# A nanobody against a NIPSNAP family protein

Our target is a NIPSNAP family protein from an Alphaproteobacteria bacterium, possibly just one of its domains. The site combines a helix, the neighbouring strands and residues near both ends of the chain.

Target sequence: MLYELRTYNAAPGKIDALNARFRDHTCDLFAKHGIGVAGFWINRADPNQLIYICTFQDAAQMESAWATFRDDPDWQKAKGESERDGPLVSSIESVVMDPTDYSTMA

Starting nanobody: DVQLQESGGGLVQAGGSLRLSCAASGSDEAFGLTGWWRQAPGKEREFVARISAGGATKLADSVKGRFTISIDSAENTLALQMNRLKPEDTAVYYCFAWGVNVYWGQGTQVTVSS

The two are predicted to dock like this:
Amino acid sequence: MLYELRTYNAAPGKIDALNARFRDHTCDLFAKHGIGVAGFWINRADPNQLIYICTFQDAAQMESAWATFRDDPDWQKAKGESERDGPLVSSIESVVMDPTDYSTMA
Amino acid sequence: DVQLQESGGGLVQAGGSLRLSCAASGSDEAFGLTGWWRQAPGKEREFVARISAGGATKLADSVKGRFTISIDSAENTLALQMNRLKPEDTAVYYCFAWGVNVYWGQGTQVTVSS
Repeated sequence: MLYELRTYNAAPGKIDALNARFRDHTCDLFAKHGIGVAGFWINRADPNQLIYICTFQDAAQMESAWATFRDDPDWQKAKGESERDGPLVSSIESVVMDPTDYSTMA
Repeated sequence: DVQLQESGGGLVQAGGSLRLSCAASGSDEAFGLTGWWRQAPGKEREFVARISAGGATKLADSVKGRFTISIDSAENTLALQMNRLKPEDTAVYYCFAWGVNVYWGQGTQVTVSS
């Protein structure tokens, strides 16, 4: 199983709108496209950061899942509507990770 | 490993009702979302309904007011109550569970005759 750590830095004043988009739209679309998630967290030291870990079967499935997600008209609509007053996200960081043999998630 | 098994599909006349169930077997795994998608012949799979671990529900516009999604905590099963069925509801209905892993059932046929 492959893991991807994603860190979203919300645009100024947009963290609540970003959380709402994940809650109301993005999680459903992740399920649609076979993108699992280990969890979602807010950085305690920087509450403007939403951090989550995606799960995939392998690298090929990860590439395909993100491609179909990006091209999904339902996602494009949710993104467009939520960003009428500007982007919700200033930057995204991504680290693709393999589990260690002592991880509780493997 | 988790396996999802749907039941309750079948043939029903328009205006009738069916209740689908989905049971999970195998390892004991928690899910953030569980629900139903459907696929009619020659069409892409479409969202029907889902319920979150906290009990929040979402239904497709085409089924709002007719379908109800619930979890039977005593049986630990997901249920979809389908009322006032229409021929356009004819499809294979797939149960899904989403969290750290994503699981799909094998599907159950629902056929609504006019």

Numbering runs sequentially along each chain, without an antibody scheme. All the structures and outcomes you will meet are computational predictions, untested by experiment.

At the start, CDR2 residues Arg50 and Lys58 form salt bridges with target Asp28, while CDR1 Leu33 touches target Cys27 and framework Trp37 meets target Lys32. In CDR3, Trp98 lies against the helix, and Gly99 and Val100 pair backbone to backbone with target Val37.

Each step changes the reference, our best design so far, and is compared with it.

## The helix and its neighbouring strands

We begin with p.Leu33Thr, p.Phe96His and p.Asn101Asp, which together are predicted to impair binding severely. Thr33 loses leucine's contact with target Cys27. In CDR3, His96 still meets target Ala31, and Asp101, like asparagine, only grazes target Met1. Making residues more polar beside these nonpolar partners may be the cost.

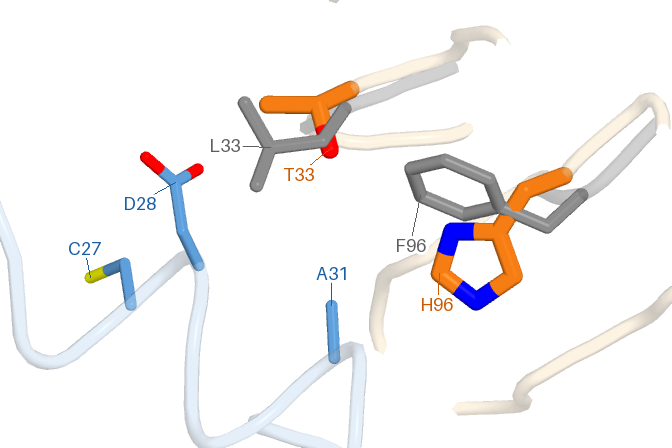
Changes p.Phe96His and p.Leu33Thr near target Cys27, Asp28 and Ala31, with old side chains gray, new ones orange and target residues blue. Throughout, dashed lines are the polar contacts of just the one model drawn; a bond that most other predictions lack is treated as absent in the text.

Next, p.Arg50Leu, p.Lys58Leu and p.Gly99Asn score far below the reference, with no reliable placement on the target. Leucines cannot replace the salt bridges to target Asp28, and asparagine adds a side chain where the backbone pairs with target Val37. Either could matter.

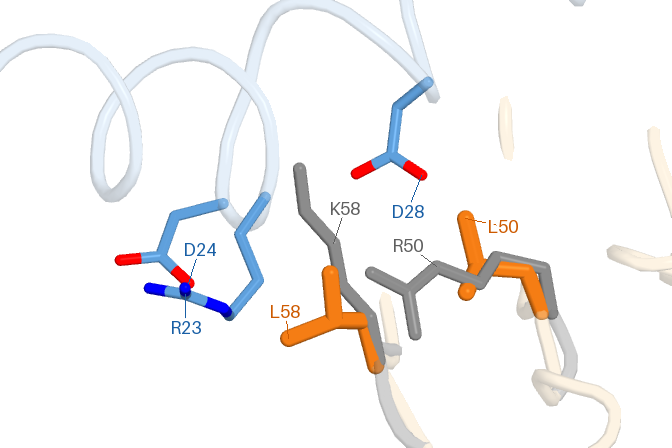
Changes p.Lys58Leu and p.Arg50Leu, overlaid on the earlier pose, near target Arg23, Asp24 and Asp28.

On its own, p.Val100Leu scores about level with the reference. The backbone hydrogen bonds to target Val37 and Thr55 persist, as does packing on Ala38, while the side chain trades target Met105 for Thr55. We keep the starting design.

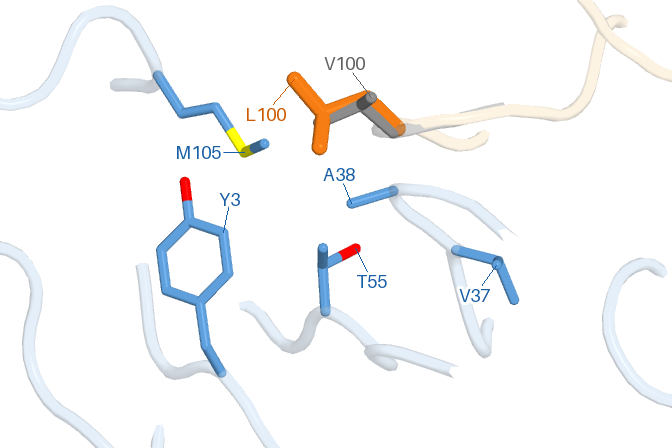
Change p.Val100Leu among target Val37, Ala38, Thr55 and Met105.

Combine p.Val100Leu with p.Thr34Arg and p.Asn101Arg, and the set is predicted to improve binding. Arg101 rests on target Met1, which asparagine only brushed, and Leu100 reaches it too, although Phe96 leaves target Ala31. CDR1 position 34 has no stable contact before or after. Since leucine alone was neutral, the arginines probably contribute, perhaps through the long aliphatic stem of Arg101. All three changes enter the reference.

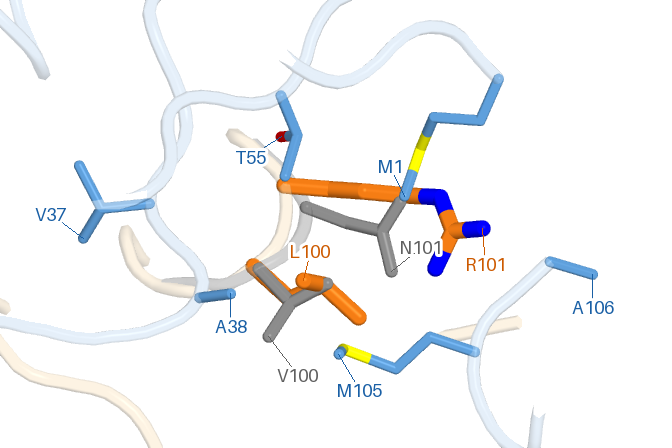
Changes p.Val100Leu and p.Asn101Arg near target Met1, Ala38 and Thr55.

With p.Arg50Lys, p.Leu100Phe and p.Arg101His, the design scores far below this reference. Lys50 keeps the salt bridge to target Asp28 and bonds to the Arg23 backbone, but binder Lys58 loses its bridge. Phe100 adds target Tyr3 and Met105, His101 stays on Met1, and binder Trp37, Phe47 and Phe96 gain helix contacts. More contact need not mean a better fit; the disturbed charge pairing may outweigh it.

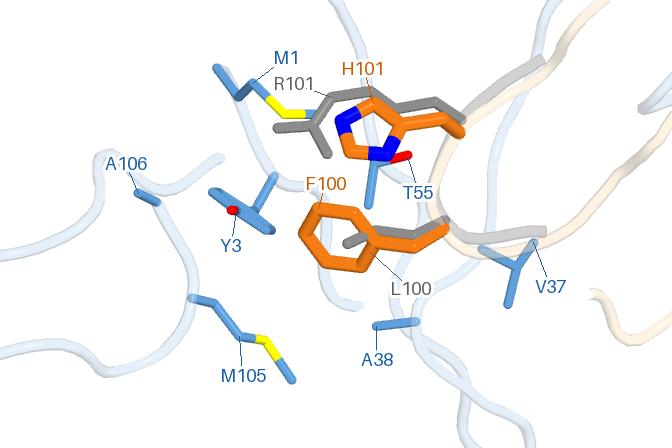
Changes p.Leu100Phe and p.Arg101His near target Met1, Tyr3 and Met105.

The trio p.Leu33Gln, p.Leu100Phe and p.Val102Ala is predicted to impair binding. Gln33 swaps packing on target Cys27 and Asp28 for a hydrogen bond to Asp28, while CDR3 Ala102 still touches target Gly34. Phe100 again reaches target Tyr3 and Met105, but here loses its backbone bond to Val37, which suggests the ring is awkward to accommodate.

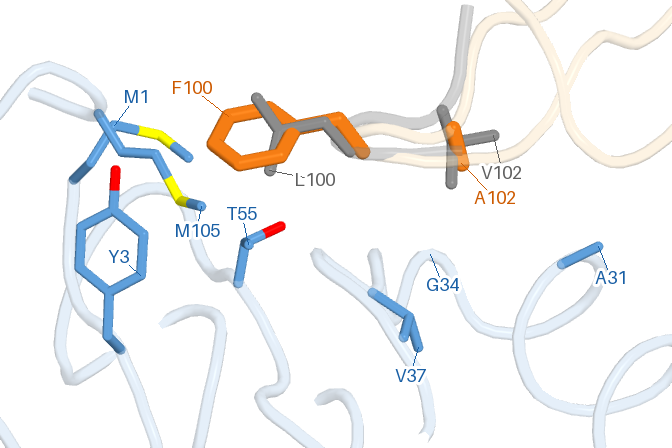
Changes p.Leu100Phe and p.Val102Ala near target Tyr3, Gly34 and Val37.

Pairing p.Gly32Ala with p.Arg101Asn also scores below the reference. CDR1 position 32 makes no lasting contact with either residue, while Asn101 goes back to skimming target Met1. That fits a useful role for arginine's reach, though an effect of alanine on the loop remains possible.

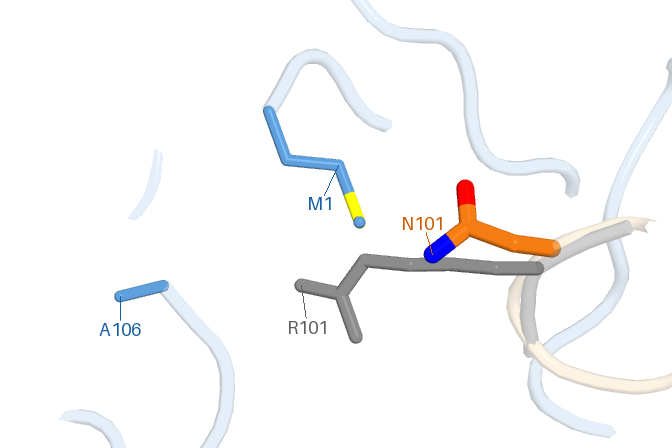
Change p.Arg101Asn beside target Met1 and Ala106.

Now p.Arg50Pro, p.Leu100Ser and p.Arg101Gln are predicted to impair binding greatly, leaving no dependable complex to inspect. Proline cannot form a salt bridge with target Asp28, serine offers little to pack against Ala38 and Thr55, and glutamine shortens the side chain facing Met1.

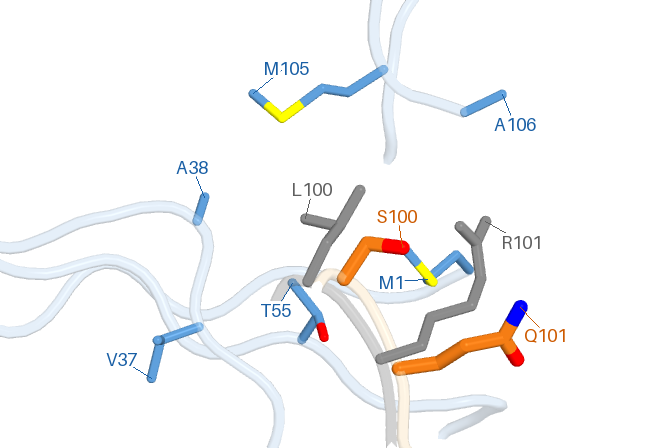
Changes p.Leu100Ser and p.Arg101Gln, overlaid on the earlier pose, near target Met1, Ala38 and Thr55.

## The surface around target Cys27, Ala31 and Val37

Together, p.Gly32Phe and p.Trp98Leu score above the reference. Where glycine had no steady partner, Phe32 lies along target Val37, Ala38, Gly39 and Phe40. Leu98 keeps target Cys27, Ala31 and Val37, giving up tryptophan's contact with Phe30 and its hydrogen bond to the Ile35 backbone. Binder Phe96 and Val102 also settle on target Ala31, and Leu100 on Met105. The smaller residue at 98 may let its neighbours seat better, but we cannot divide the credit. Both changes carry forward.

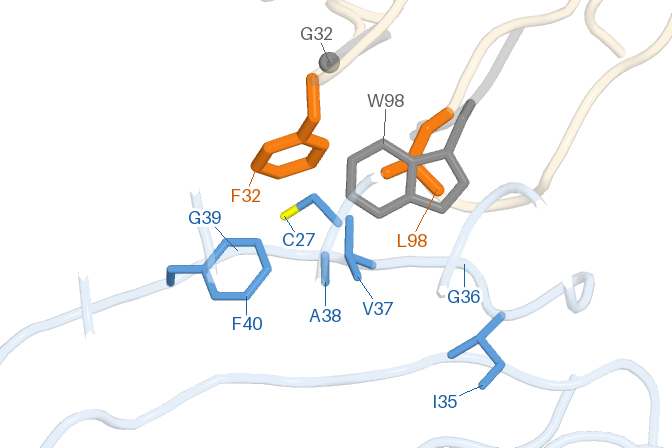
Changes p.Trp98Leu and p.Gly32Phe near target Cys27, Val37 and Phe40.

From there, p.Phe96Tyr with p.Leu98Gly is predicted to impair binding. Tyr96 keeps target Ala31, but Gly98 loses all of leucine's packing. Binder Phe32 also slips off target Gly39 and Phe40, and Leu33 off Asp28. Removing the side chain at 98 plausibly leaves a hollow in a nonpolar patch.

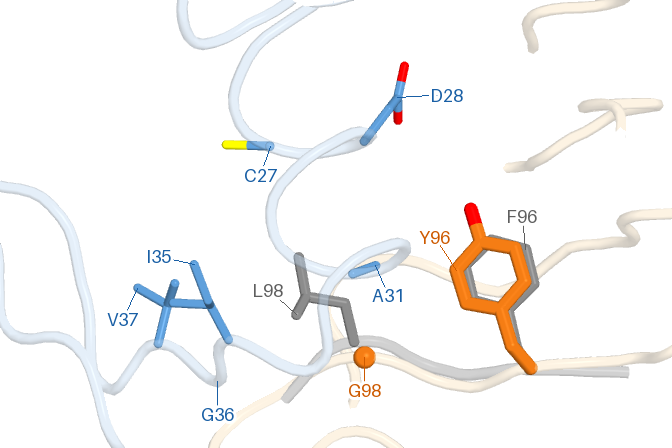
Changes p.Leu98Gly and p.Phe96Tyr near target Cys27, Ala31 and Val37.

The single change p.Val102Ile scores below the reference. Isoleucine touches target Ala31 and Gly34 just as valine does, yet binder Leu98 loses target Cys27. The extra carbon may nudge CDR3 out of position.

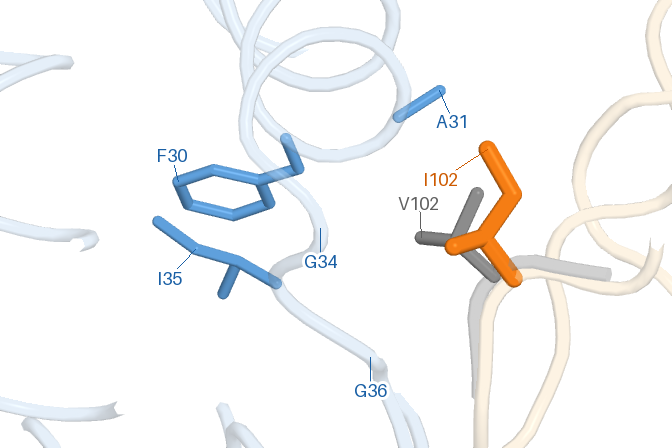
Change p.Val102Ile beside target Ala31 and Gly34.

## The charged patch and the strand edge

For p.Arg50Ile, p.Leu100Ile and p.Arg101Gly, the score falls far below the reference, and the binding position becomes uncertain. The changes remove a charge facing target Asp28, alter the branching beside Ala38 and Thr55, and delete the side chain resting on Met1. We cannot tell which dominates.

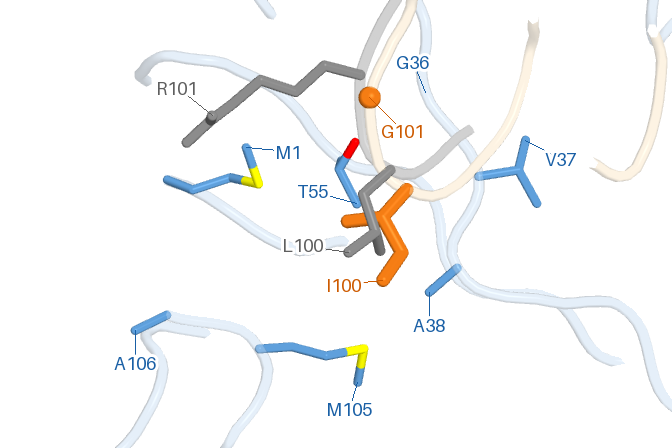
Changes p.Leu100Ile and p.Arg101Gly near target Met1, Ala38 and Thr55.

Taken together, p.Lys58Arg, p.Leu98Tyr and p.Arg101Gln are predicted to impair binding severely, again without a trustworthy arrangement. In the reference, Lys58 bonds to the target Asp24 backbone as well as bridging to Asp28. Arginine preserves the charge but not the shape, tyrosine brings a polar ring to leucine's nonpolar patch, and glutamine has less reach toward target Met1.

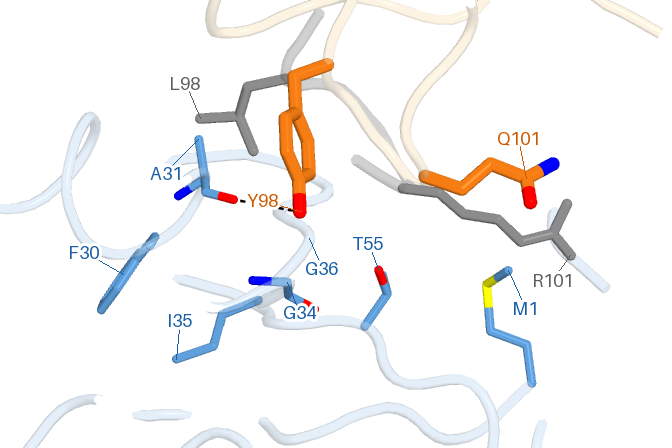
Changes p.Leu98Tyr and p.Arg101Gln near target Met1, Phe30 and Ala31.

The set p.Leu33Ile, p.Arg50Asn and p.Gly99Ser scores far below the reference. Ile33 keeps target Cys27 but loses Asp28, and Ser99 preserves the backbone bond to target Val37. Binder Phe47 gains target Asp28, while Leu98 leaves Ala31. Asn50 hydrogen-bonds to that aspartate, but a neutral amide is probably a poor substitute for a salt bridge.

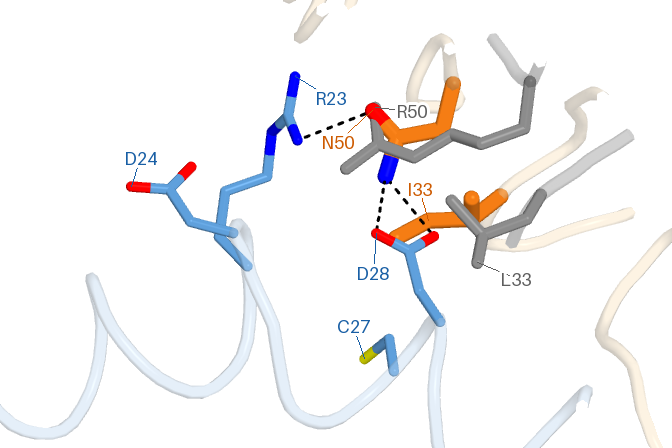
Changes p.Leu33Ile and p.Arg50Asn near target Cys27 and Asp28.

Applying p.Arg34Thr, p.Leu100Val and p.Arg101Gly is predicted to impair binding greatly. Position 34 remains without a steady partner. Val100 retains target Ala38 and its hydrogen bond to Thr55, but stops packing on Thr55 and Met105, and Gly101 leaves Met1. Binder Leu33 and Leu98 lose contacts too, so shortening these side chains may loosen the wider interface.

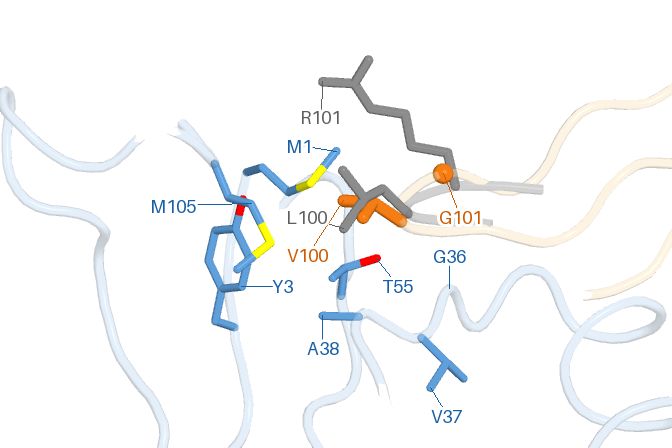
Changes p.Leu100Val and p.Arg101Gly near target Met1, Thr55 and Met105.

With p.Arg50Ile and p.Gly99Leu, the design scores far below the reference and has no convincing docked position. Isoleucine cannot balance the charge of target Asp28, and leucine may crowd the backbone pairing with target Val37.

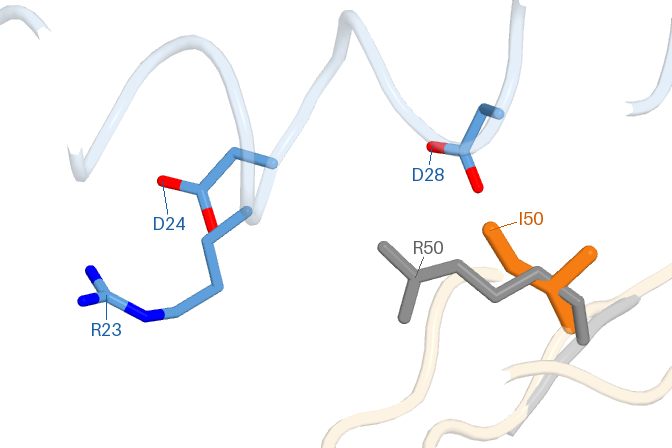
Change p.Arg50Ile, overlaid on the earlier pose, near target Arg23, Asp24 and Asp28.

## Where CDR1 and CDR3 meet the target

By itself, p.Phe32Val is predicted to improve binding. Valine gives up the ring's contacts along target Val37 to Phe40 and touches Cys27 instead. The gain belongs to this change alone, perhaps because a compact nonpolar group fits beside the helix more comfortably than a ring fits along the strand. Val32 joins the reference.

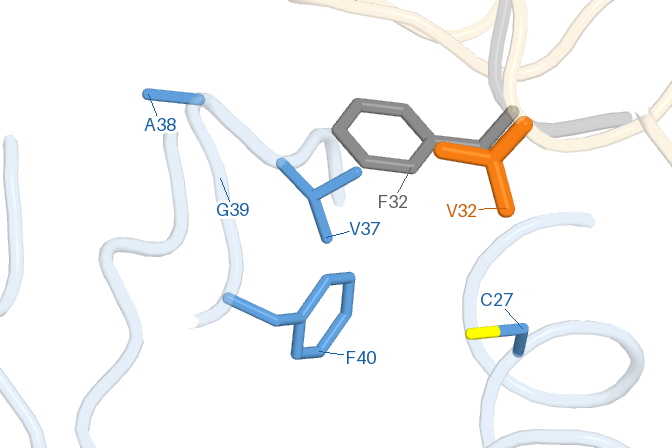
Change p.Phe32Val near target Cys27, Val37 and Phe40.

Then p.Ala30Pro, p.Leu98Phe and p.Arg101Gly score far below the reference. CDR1 position 30 has no stable contact either way. Phe98 leaves target Cys27 and spreads toward Phe30, Ile35 and Gly36, while Gly101 loses Met1. Binder Trp37, Phe96 and Leu100 also shed contacts, consistent with a shifted fit, though proline could reshape CDR1 as well.

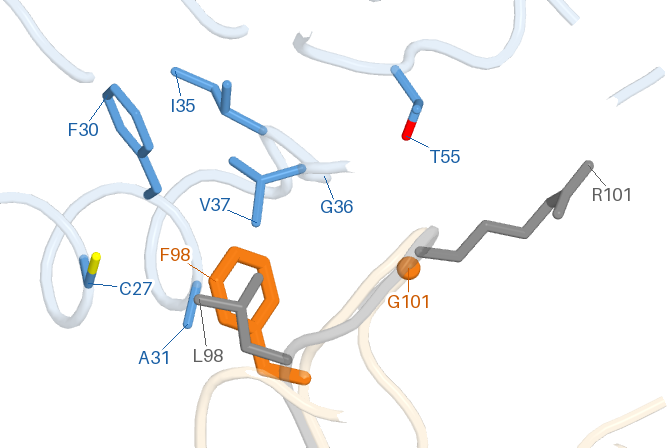
Changes p.Leu98Phe and p.Arg101Gly near target Cys27, Phe30 and Ile35.

The changes p.Phe96Ile, p.Leu100Ile and p.Val102Ala are predicted to impair binding severely. Ile96 hardly reaches target Ala31, although Ala102 keeps Ala31 and Gly34. Ile100 holds its hydrogen bond to target Thr55 but loses its packing and the backbone bond to Val37. Branching next to the backbone may suit this position less well than leucine's longer reach.

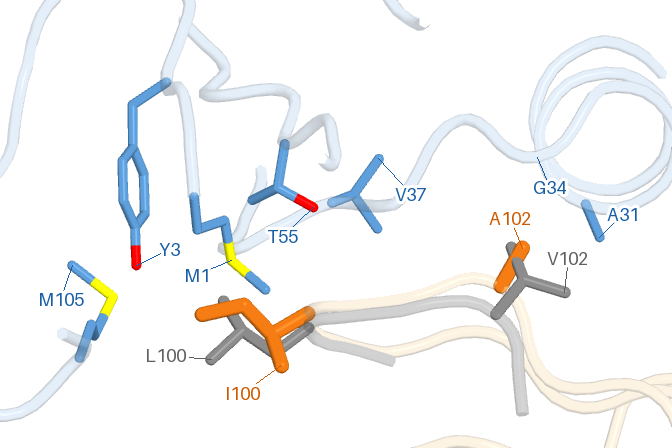
Changes p.Leu100Ile and p.Val102Ala near target Ala31, Val37 and Thr55.

## What this target asks of a binder

The best design overall carries p.Gly32Val, p.Thr34Arg, p.Trp98Leu, p.Val100Leu and p.Asn101Arg. It scores far above the start, with a confidently predicted interface.

Final nanobody: DVQLQESGGGLVQAGGSLRLSCAASGSDEAFVLRGWWRQAPGKEREFVARISAGGATKLADSVKGRFTISIDSAENTLALQMNRLKPEDTAVYYCFALGLRVYWGQGTQVTVSS

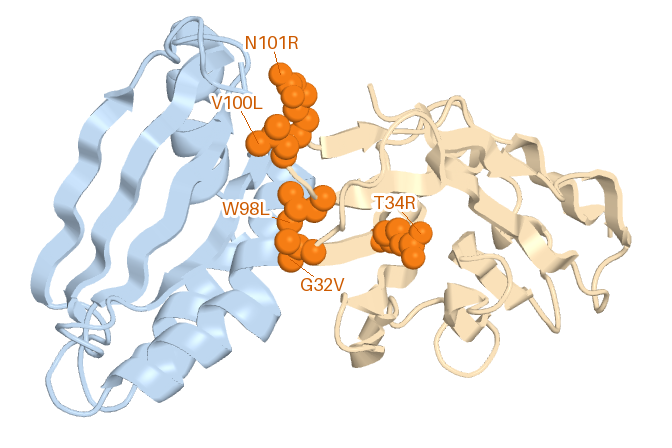
The whole final complex, with the target pale blue, the binder pale orange and side chains that differ from the start as orange spheres.

The predictions favor keeping binder Arg50 and Lys58 against target Asp28. Every design replacing either scores far below its reference, even with the charge conserved, though other changes always come along.

On the nonpolar surface, they favor moderate aliphatic side chains: binder Val32 and Leu33 at target Cys27, and Leu98 across Cys27, Ala31 and Val37. Binder Phe96 and Val102 cover target Ala31, and Trp37 stays against target Lys32.

At the strand edge, they favor binder Gly99 and Leu100 pairing their backbones with target Val37, leucine packing on Ala38, Thr55 and Met105, and a long Arg101 reaching target Met1. Binder Arg34 is retained, but its contacts explain no benefit.

The predictions argue against losing charge opposite target Asp28, stripping the side chains from binder positions 98 or 101, and enlarging Val102 to isoleucine. They also caution against adding aromatic bulk just to touch more of the target: valine is preferred to phenylalanine at binder position 32, and both designs with Phe100 score below their reference.